Minibinder design review: a nucleotidyltransferase domain from Acidobacteriota

A single phenylalanine on a helix dominates this site, and much of the starting binder gathers around it. The target is a polymerase nucleotidyl transferase domain-containing protein from Acidobacteriota; the sequence used may be only one domain of it.

Target sequence: MSLLPGGRRIILRKRRAGNSSPMQNKSSSSVEVRFLDRDEVIRALREAVAEAKARYPEIVKVYLFGSLVNGTWTAASDADLIVVVRKEFQEFADSCPYQIYTRAIPTDSLVYSETEFEKLASDPTSFVAANLSRALEL

Starting 86-residue minibinder: MSEEEFIKRVLKVLDRVEKLFEKQGKSITLKELNKIFNEELGDADSEQKAFARRIFNRLLILIQEPPEDVKEFIEEVREELEEELQ

Backbone model:
Amino acid sequence: MSLLPGGRRIILRKRRAGNSSPMQNKSSSSVEVRFLDRDEVIRALREAVAEAKARYPEIVKVYLFGSLVNGTWTAASDADLIVVVRKEFQEFADSCPYQIYTRAIPTDSLVYSETEFEKLASDPTSFVAANLSRALEL
Amino acid sequence: MSEEEFIKRVLKVLDRVEKLFEKQGKSITLKELNKIFNEELGDADSEQKAFARRIFNRLLILIQEPPEDVKEFIEEVREELEEELQ
Repeated sequence: MSLLPGGRRIILRKRRAGNSSPMQNKSSSSVEVRFLDRDEVIRALREAVAEAKARYPEIVKVYLFGSLVNGTWTAASDADLIVVVRKEFQEFADSCPYQIYTRAIPTDSLVYSETEFEKLASDPTSFVAANLSRALEL
Repeated sequence: MSEEEFIKRVLKVLDRVEKLFEKQGKSITLKELNKIFNEELGDADSEQKAFARRIFNRLLILIQEPPEDVKEFIEEVREELEEELQ
């Protein structure tokens, strides 16, 4: 229905259970067994975040949201991340260093400046505000 | 901007990147990719920009190590976008 990124969250969630990673390499990483070791994935994400913060001290906060925190994850799930950076972005490329990666799971990083994040977090109609209430800080 | 306009602009970015790559035949530069995104999406709101940054990152392979079939790669990105926007 709504296609607005901040509206109904429809555009950030695929009609399918997983997200929109076009990778065929997931054939090796699929967890078709219902058991995904969520604790191991979160541990790997925390390590990746710690490494990113060590490299880029301007990373202020990283939150995990979406299926991994809501209990709706599947073998096709990605880790949905909000990355908050104390930096004003002048160009789109300025955000690239702040994508968080781990081999444990595909990730989708939504990178915001701290200024953008604070404005959105205080707006109860925003996508950010809607997802922060259940988010896990990493 | 409206969701409909935002989607139209992102699809236009993908078309422009594909055409630029076809014209140049080897690779595109970071500056060229930034220019296309700024022109089409520079006035997007904060959440639209966060989504656009994700797409920008997805396209960096075209600078670093372009796939053999760039048209197919761009079509994959279009399909992903359409699936997310349903």

Every structure and every outcome below is computed by a structure prediction model; nothing has been measured in an assay.

The phenylalanine is target F92. In the starting model, binder F37 and L41 on helix 2 and K49, A52, R53 and F56 on helix 3 all lie against it, while binder N34 hydrogen-bonds to the backbone of target F92 and A93. Binder R53 also forms a salt bridge with target E116. Further along helix 3, binder E47 reaches target L120, S126 and F127. Each mutant below is compared with the parent, meaning the best design so far.

1. The first mutant combines K49H on helix 3 with E83K on helix 4. It looks like a worse binder than the parent, by prediction, so neither swap is kept. H49 still rests on target F92, as K49 did, and residue 83 touches nothing on the target in either form. The binder settles differently, though: S46 loses target E116 and L120, and E47 loses F127. Those losses may explain the result, but they can't be assigned to either swap.

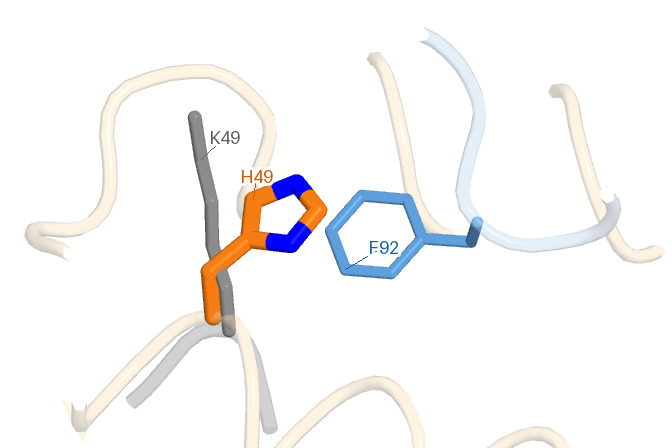
Close-up of K49H beside target F92, with the old side chain in gray, the new one in orange and the target's residue in blue. These views use one predicted model apiece and draw its polar contacts as dashes; the description keeps to bonds found in a majority of the models.

2. The next mutant carries R58Q on helix 3 and E83D on helix 4. Predicted affinity class: improved. Both swaps are carried forward into a new parent. Neither residue makes a lasting contact with the target before or after, and the one recorded loss is binder L60 leaving target C96 as the binder shifts. The contacts don't explain the gain.

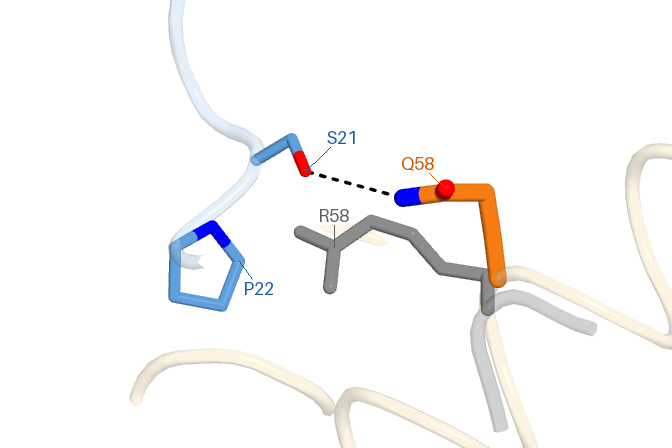
Close-up of R58Q, with target S21 and P22 drawn.

3. It is through N34D on helix 2, E65P in a loop and E76A on helix 4 that the binder is modified next, and its predicted affinity for the target falls steeply. The parent stays. N34 hydrogen-bonds to the side chain of target E91 and to the backbone of F92 and A93. D34 keeps the backbone bonds but sets a negative charge near E91, also negative. That repulsion is a likely cost, even though binder N38 gains contact with E91 and a hydrogen bond to the F92 backbone. Residues 65 and 76 touch no target residue, yet their share can't be ruled out.

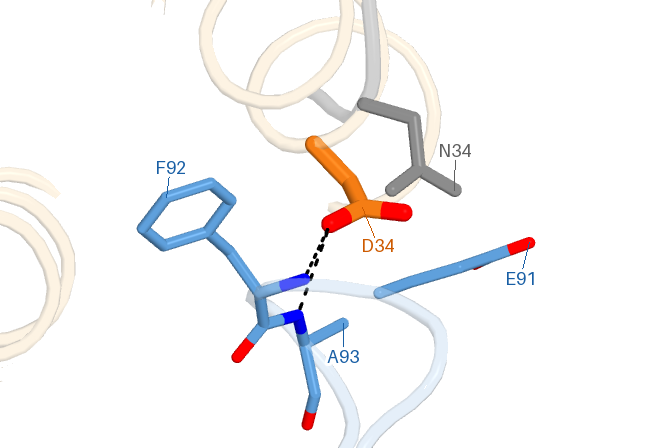
Close-up of N34D near target E91, F92 and A93, with the old binder laid onto the new pose.

4. If L41V on helix 2 and A50I on helix 3 are made together, the binder is expected to bind the target worse, and the parent stands. V41 still meets target F92. I50 keeps A50's contact with target Y112 and adds L110, so the swapped positions lose nothing. The losses are nearby: S46 comes away from target E116 and L120, and E47 from F127. Perhaps the bulkier isoleucine pushes this stretch of helix 3 off the surface.

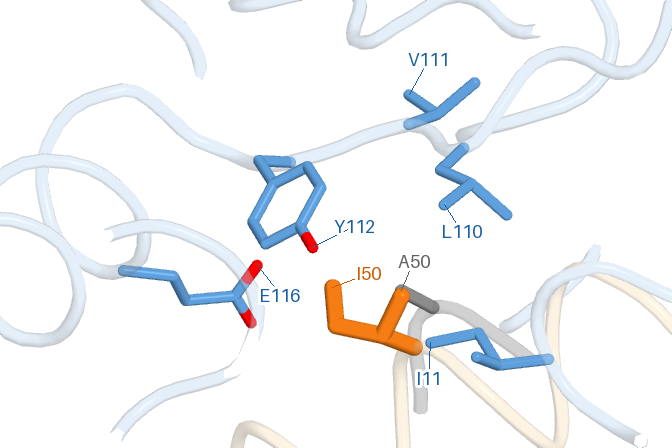
Close-up of A50I, with target I11, L110, V111, Y112 and E116 drawn.

5. This mutant joins L41N on helix 2, R54Q on helix 3 and E80H on helix 4. Modelled in complex with the target, it is seemingly a weaker binder than the parent, and none of the three is kept. N41 stays against target F92, and H80 gains I10. R54 had touched target L12 and D108, with a salt bridge to D108, although target R16 sits close by with the same charge. Q54 only grazes D108, S109 and L110. Glutamine offers neither a charge nor a greasy surface here, which may be part of the cost.

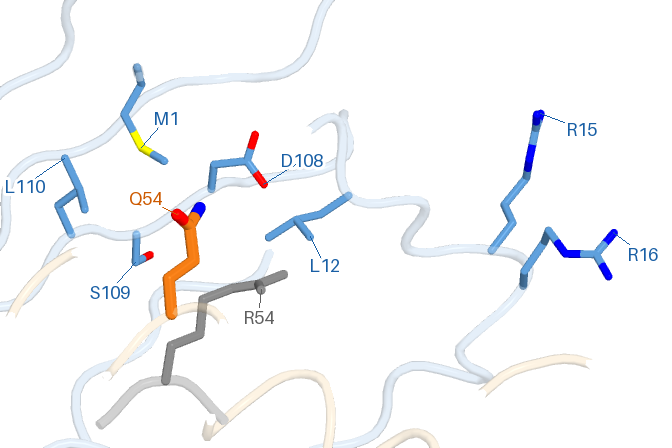
Close-up of R54Q, with target residues including L12, R16, D108 and L110 drawn.

6. The mutant with F37L on helix 2 and V77E and E80K on helix 4 looks like a worse binder than the parent, again by prediction, and is set aside. Helix 4 actually gains contacts: E77 meets target L12, while K80 meets I11 and hydrogen-bonds to the L12 backbone. L37 still touches target F92, but K49 loses it. Leucine is smaller than phenylalanine and not aromatic, so it may cover F92 less well; the three swaps are not separated.

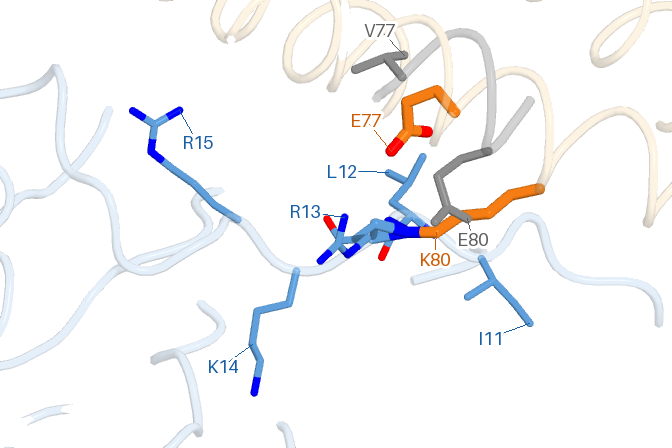
Close-up of V77E and E80K, with target I11, L12, R13, K14 and R15 drawn.

7. Next come F37W on helix 2 and E84D on helix 4. Predicted affinity class: badly compromised. The parent remains in place. W37 still lies against target F92, so the contact survives in name. The binder shifts, however, and N57 loses its hydrogen bond to target Y101. D84 brushes target M1 and S2, where E84 brushed M1 alone. Tryptophan is larger than phenylalanine and may simply not fit, though the pair doesn't prove it.

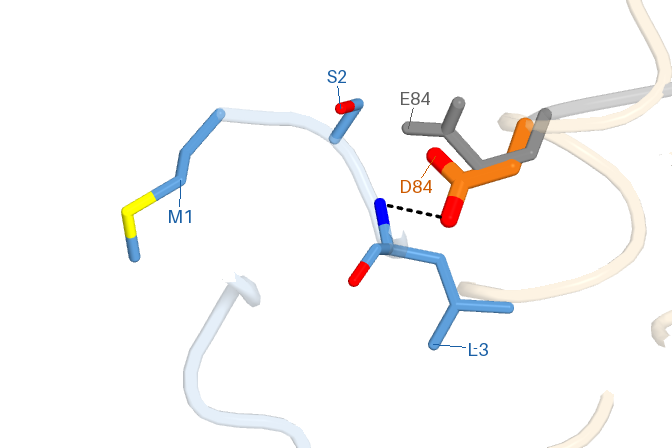
Close-up of E84D near target M1, S2 and L3, with the old binder laid onto the new pose.

8. It is through F37W again, now with F51L on helix 3, that the binder is modified, and its predicted affinity falls heavily. Both swaps are dropped. W37 keeps target F92, and the hydrogen bond from N57 to target Y101 disappears once more. L51 gains target L4, where F51 only skimmed R8, and E80 gains I11. These additions don't rescue the mutant. F37W is common to this mutant and the previous one, which makes its size the likelier problem without isolating it.

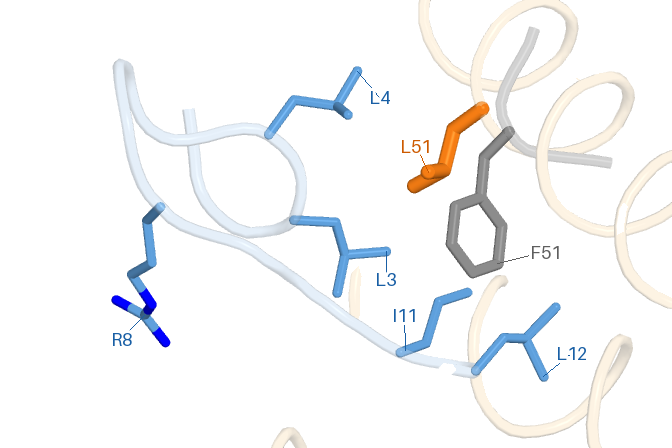
Close-up of F51L, with target L3, L4, R8, I11 and L12 drawn.

9. If F6Y on helix 1 and N57Y on helix 3 are made, the binder is predicted to bind the target better, and both go into the new parent. Y57 keeps N57's contacts with target C96 and Q99 and its hydrogen bond to Y101, and now also lies against Y101. The larger aromatic side chain probably covers more surface there. F51 gains target L110 and F127 as well. Y6 gives up a faint touch on target R8, so its part in the gain is unclear.

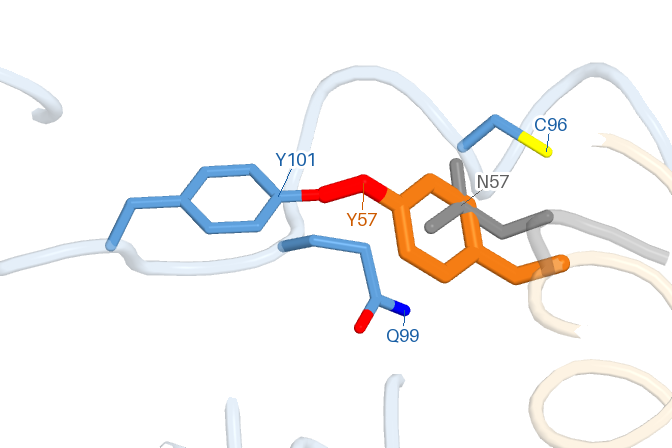
Close-up of N57Y, with target C96, Q99 and Y101 drawn.

10. Y57W on helix 3 and E80A on helix 4 follow. Modelled in complex with the target, this mutant is seemingly about the same as a binder, so the parent is retained. W57 holds target C96 and Q99 but loses Y101 entirely. A80 rests on target I10, and F73 gains L12; R54 trades target L110 for M1. Another broad aromatic may be enough against C96 and Q99, though gains elsewhere could be masking a loss.

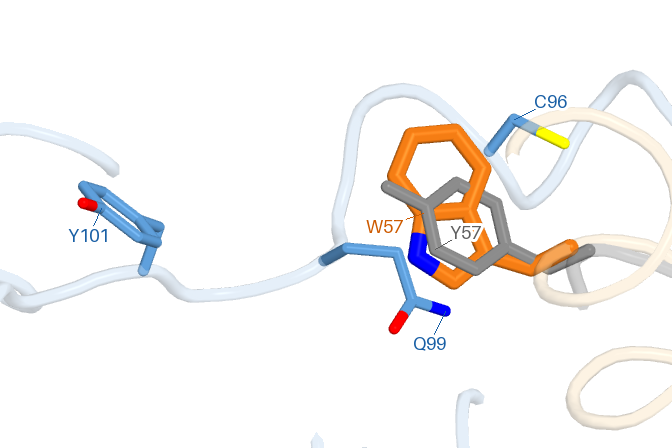
Close-up of Y57W, with target C96, Q99 and Y101 drawn.

11. The mutant with N38W on helix 2 and S46R and E47S on helix 3 looks, in the model, like a far worse binder than the parent, which therefore stays. W38 gains a firm contact with target F92, though L41 loses its own. R46 keeps target E116 and L120 and adds K119. S47 keeps L120 and gains P5, but loses S126, F127 and the hydrogen bonds E47 made to the backbone of F127 and V128. Serine is short and uncharged, so it may be unable to replace them.

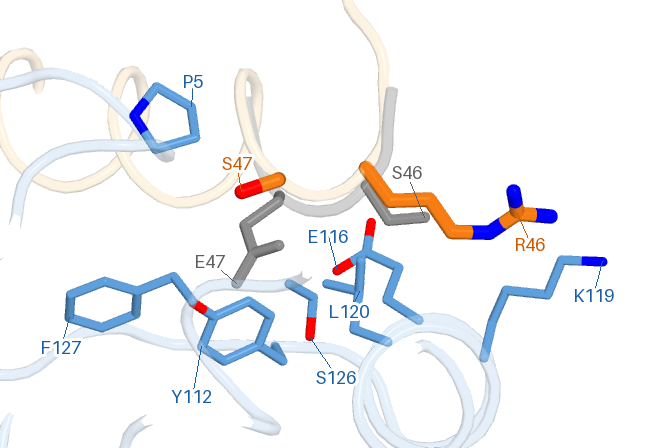
Close-up of S46R and E47S, with target residues including P5, E116, K119, L120 and F127 drawn.

12. Here the swaps are E3D on helix 1 and E47D and R54L on helix 3. Predicted affinity class: improved. All three are carried into the new parent. D47 keeps target L120, F127 and the hydrogen bond to the F127 backbone, and adds one to Y112, while giving up S126 and the V128 backbone. L54 loses the salt bridge to target D108 but still touches D108 and L110; a greasy side chain plausibly suits L110. D3 loses a light touch on target L4. N38 gains F92 as L41 leaves it. No single swap can claim the gain.

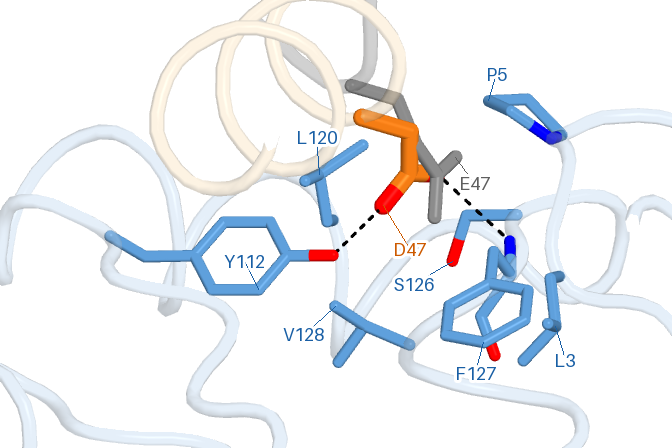
Close-up of E47D, with target residues including Y112, L120, S126, F127 and V128 drawn.

13. It is through S46K, L54Q and Y57F, all on helix 3, that the binder is modified, and its predicted affinity falls sharply. The parent is unchanged. K46 finds a salt bridge with target E88 and a hydrogen bond to T115, but leaves E116 and L120. Q54 keeps target L110 and loses D108; F57 keeps C96 and Q99. The binder also shifts, and D47 loses Y112 and F127, including the F127 backbone bond. Polar glutamine may suit L110 less than leucine does, but the blame is shared among three swaps.

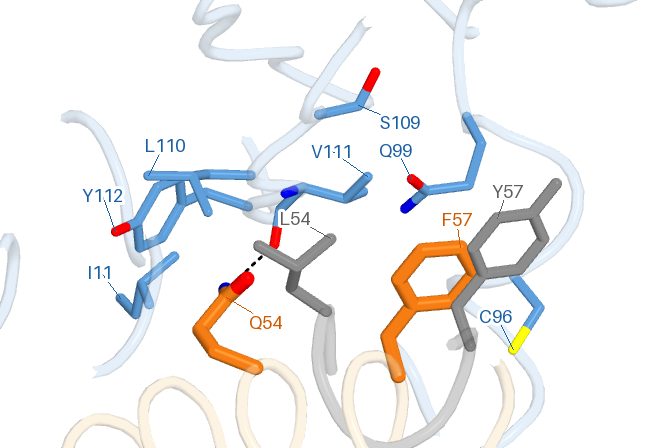
Close-up of L54Q and Y57F, with target residues including C96, Q99, L110 and Y112 drawn.

14. If Y6F on helix 1, F51L on helix 3 and E84A on helix 4 are made, the binder is expected to bind the target about equally well, and the parent is kept. F6 loses target L4. L51 exchanges L4, P5, L110 and F127 for M1 and L3, while A84 skims L4 and A50 gains L110. Leucine is still hydrophobic, which may be why this greasy patch tolerates it.

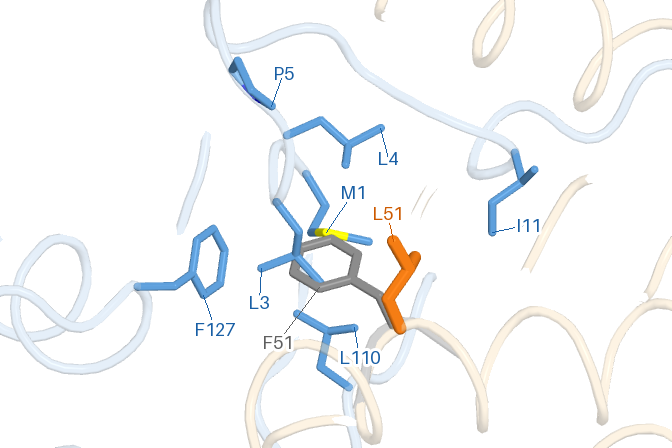
Close-up of F51L, with target residues including M1, L3, L4, P5, L110 and F127 drawn.

15. This mutant has D47S and A50Y on helix 3 and E65I in a loop. Modelled in complex with the target, it is seemingly a far weaker binder, and all three swaps are rejected. The model can't place it reliably, so there are no new contacts to compare. At stake are D47's links to target Y112, L120 and F127 and A50's contact with Y112; E65 touched nothing. Tyrosine is much bigger than alanine and may not fit at 50, but the loss of D47 could matter as much.

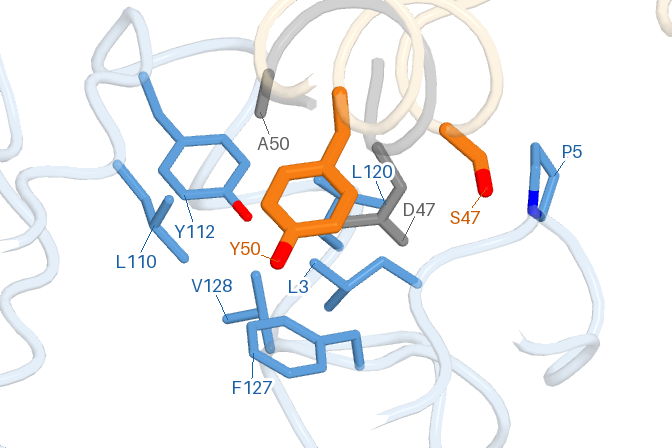
Close-up of D47S and A50Y, with target residues including L110, Y112, L120 and F127 drawn.

16. The mutant with Y6F on helix 1 and D47Y on helix 3 looks like a worse binder than the parent, by prediction, and is not adopted. F6 loses target L4, as it did beside F51L and E84A, where the prediction held level. That points toward D47Y. Y47 keeps only target F127, losing L120 and the hydrogen bonds to Y112 and the F127 backbone; an uncharged, bulky ring is probably a poor stand-in for aspartate. F51 also loses P5 and F127, and L54 loses L110, while A50 gains L110.

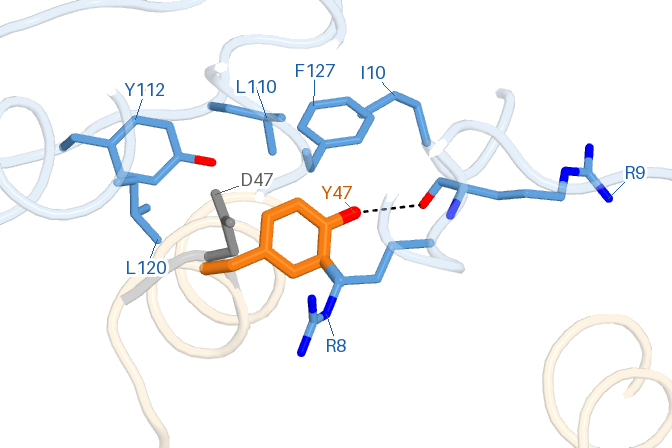
Close-up of D47Y, with target residues including L110, Y112, L120 and F127 drawn.

17. Finally, A50R on helix 3 is paired with E80K on helix 4. Predicted affinity class: severely compromised. The parent stays. R50 keeps target Y112, adds a hydrogen bond to it and gains L110, while K80 settles on I10. Around them, N38 loses target F92, S46 loses L120 and D47 loses its bond to the F127 backbone. A long, charged side chain replacing a small one may disturb those neighbours.

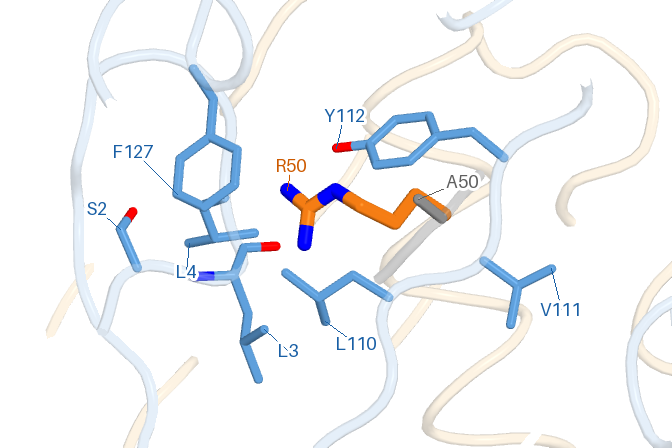
Close-up of A50R, with target residues including L3, L4, L110, Y112 and F127 drawn.

The overall best is the twelfth mutant, predicted to bind far better than the starting design. It carries E3D, F6Y, E47D, R54L, N57Y, R58Q and E83D.

Final design: MSDEEYIKRVLKVLDRVEKLFEKQGKSITLKELNKIFNEELGDADSDQKAFARLIFYQLLILIQEPPEDVKEFIEEVREELEDELQ

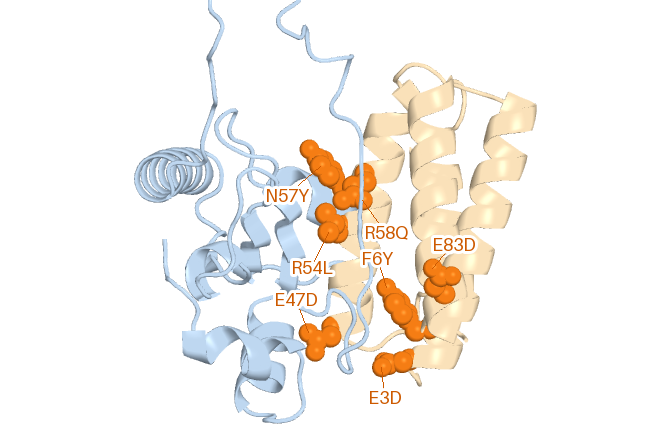
The whole final complex, with the target in pale blue, the binder in pale orange and the side chains that differ from the start as orange spheres.

What this target wants, as far as the predictions go, is a binder built around target F92. They favor phenylalanine at binder 37: leucine and tryptophan both came with losses, always in company. N34 serves the F92 and A93 backbone, and an acid there risks repulsion from target E91. Binder L30, A52, R53 and F56 also hold this region, R53 through its salt bridge to target E116, but none was varied.

Along helix 3, the predictions favor a short acid at 47, facing target Y112, L120 and F127; serine and tyrosine fared worse in combination. They favor keeping 50 small, since isoleucine, tyrosine and arginine all accompanied losses, even where they added contacts. At 54, leucine beside target L110 looks preferable to glutamine, and the salt bridge to D108 seems dispensable. At 57, a broad aromatic suits target C96 and Q99. Position 51 appears to accept phenylalanine or leucine, while arginine or lysine at 46 appeared only in much weaker mutants.

Helix 4 offers smaller, greasy contacts with target I10 and L12 through L81 and V77; extra contacts there never clearly paid. The broader lesson is to judge a swap by what its neighbours keep, as well as by what it touches. Because most swaps were made together, single-swap tests at 37, 47, 50 and 54 would teach the most.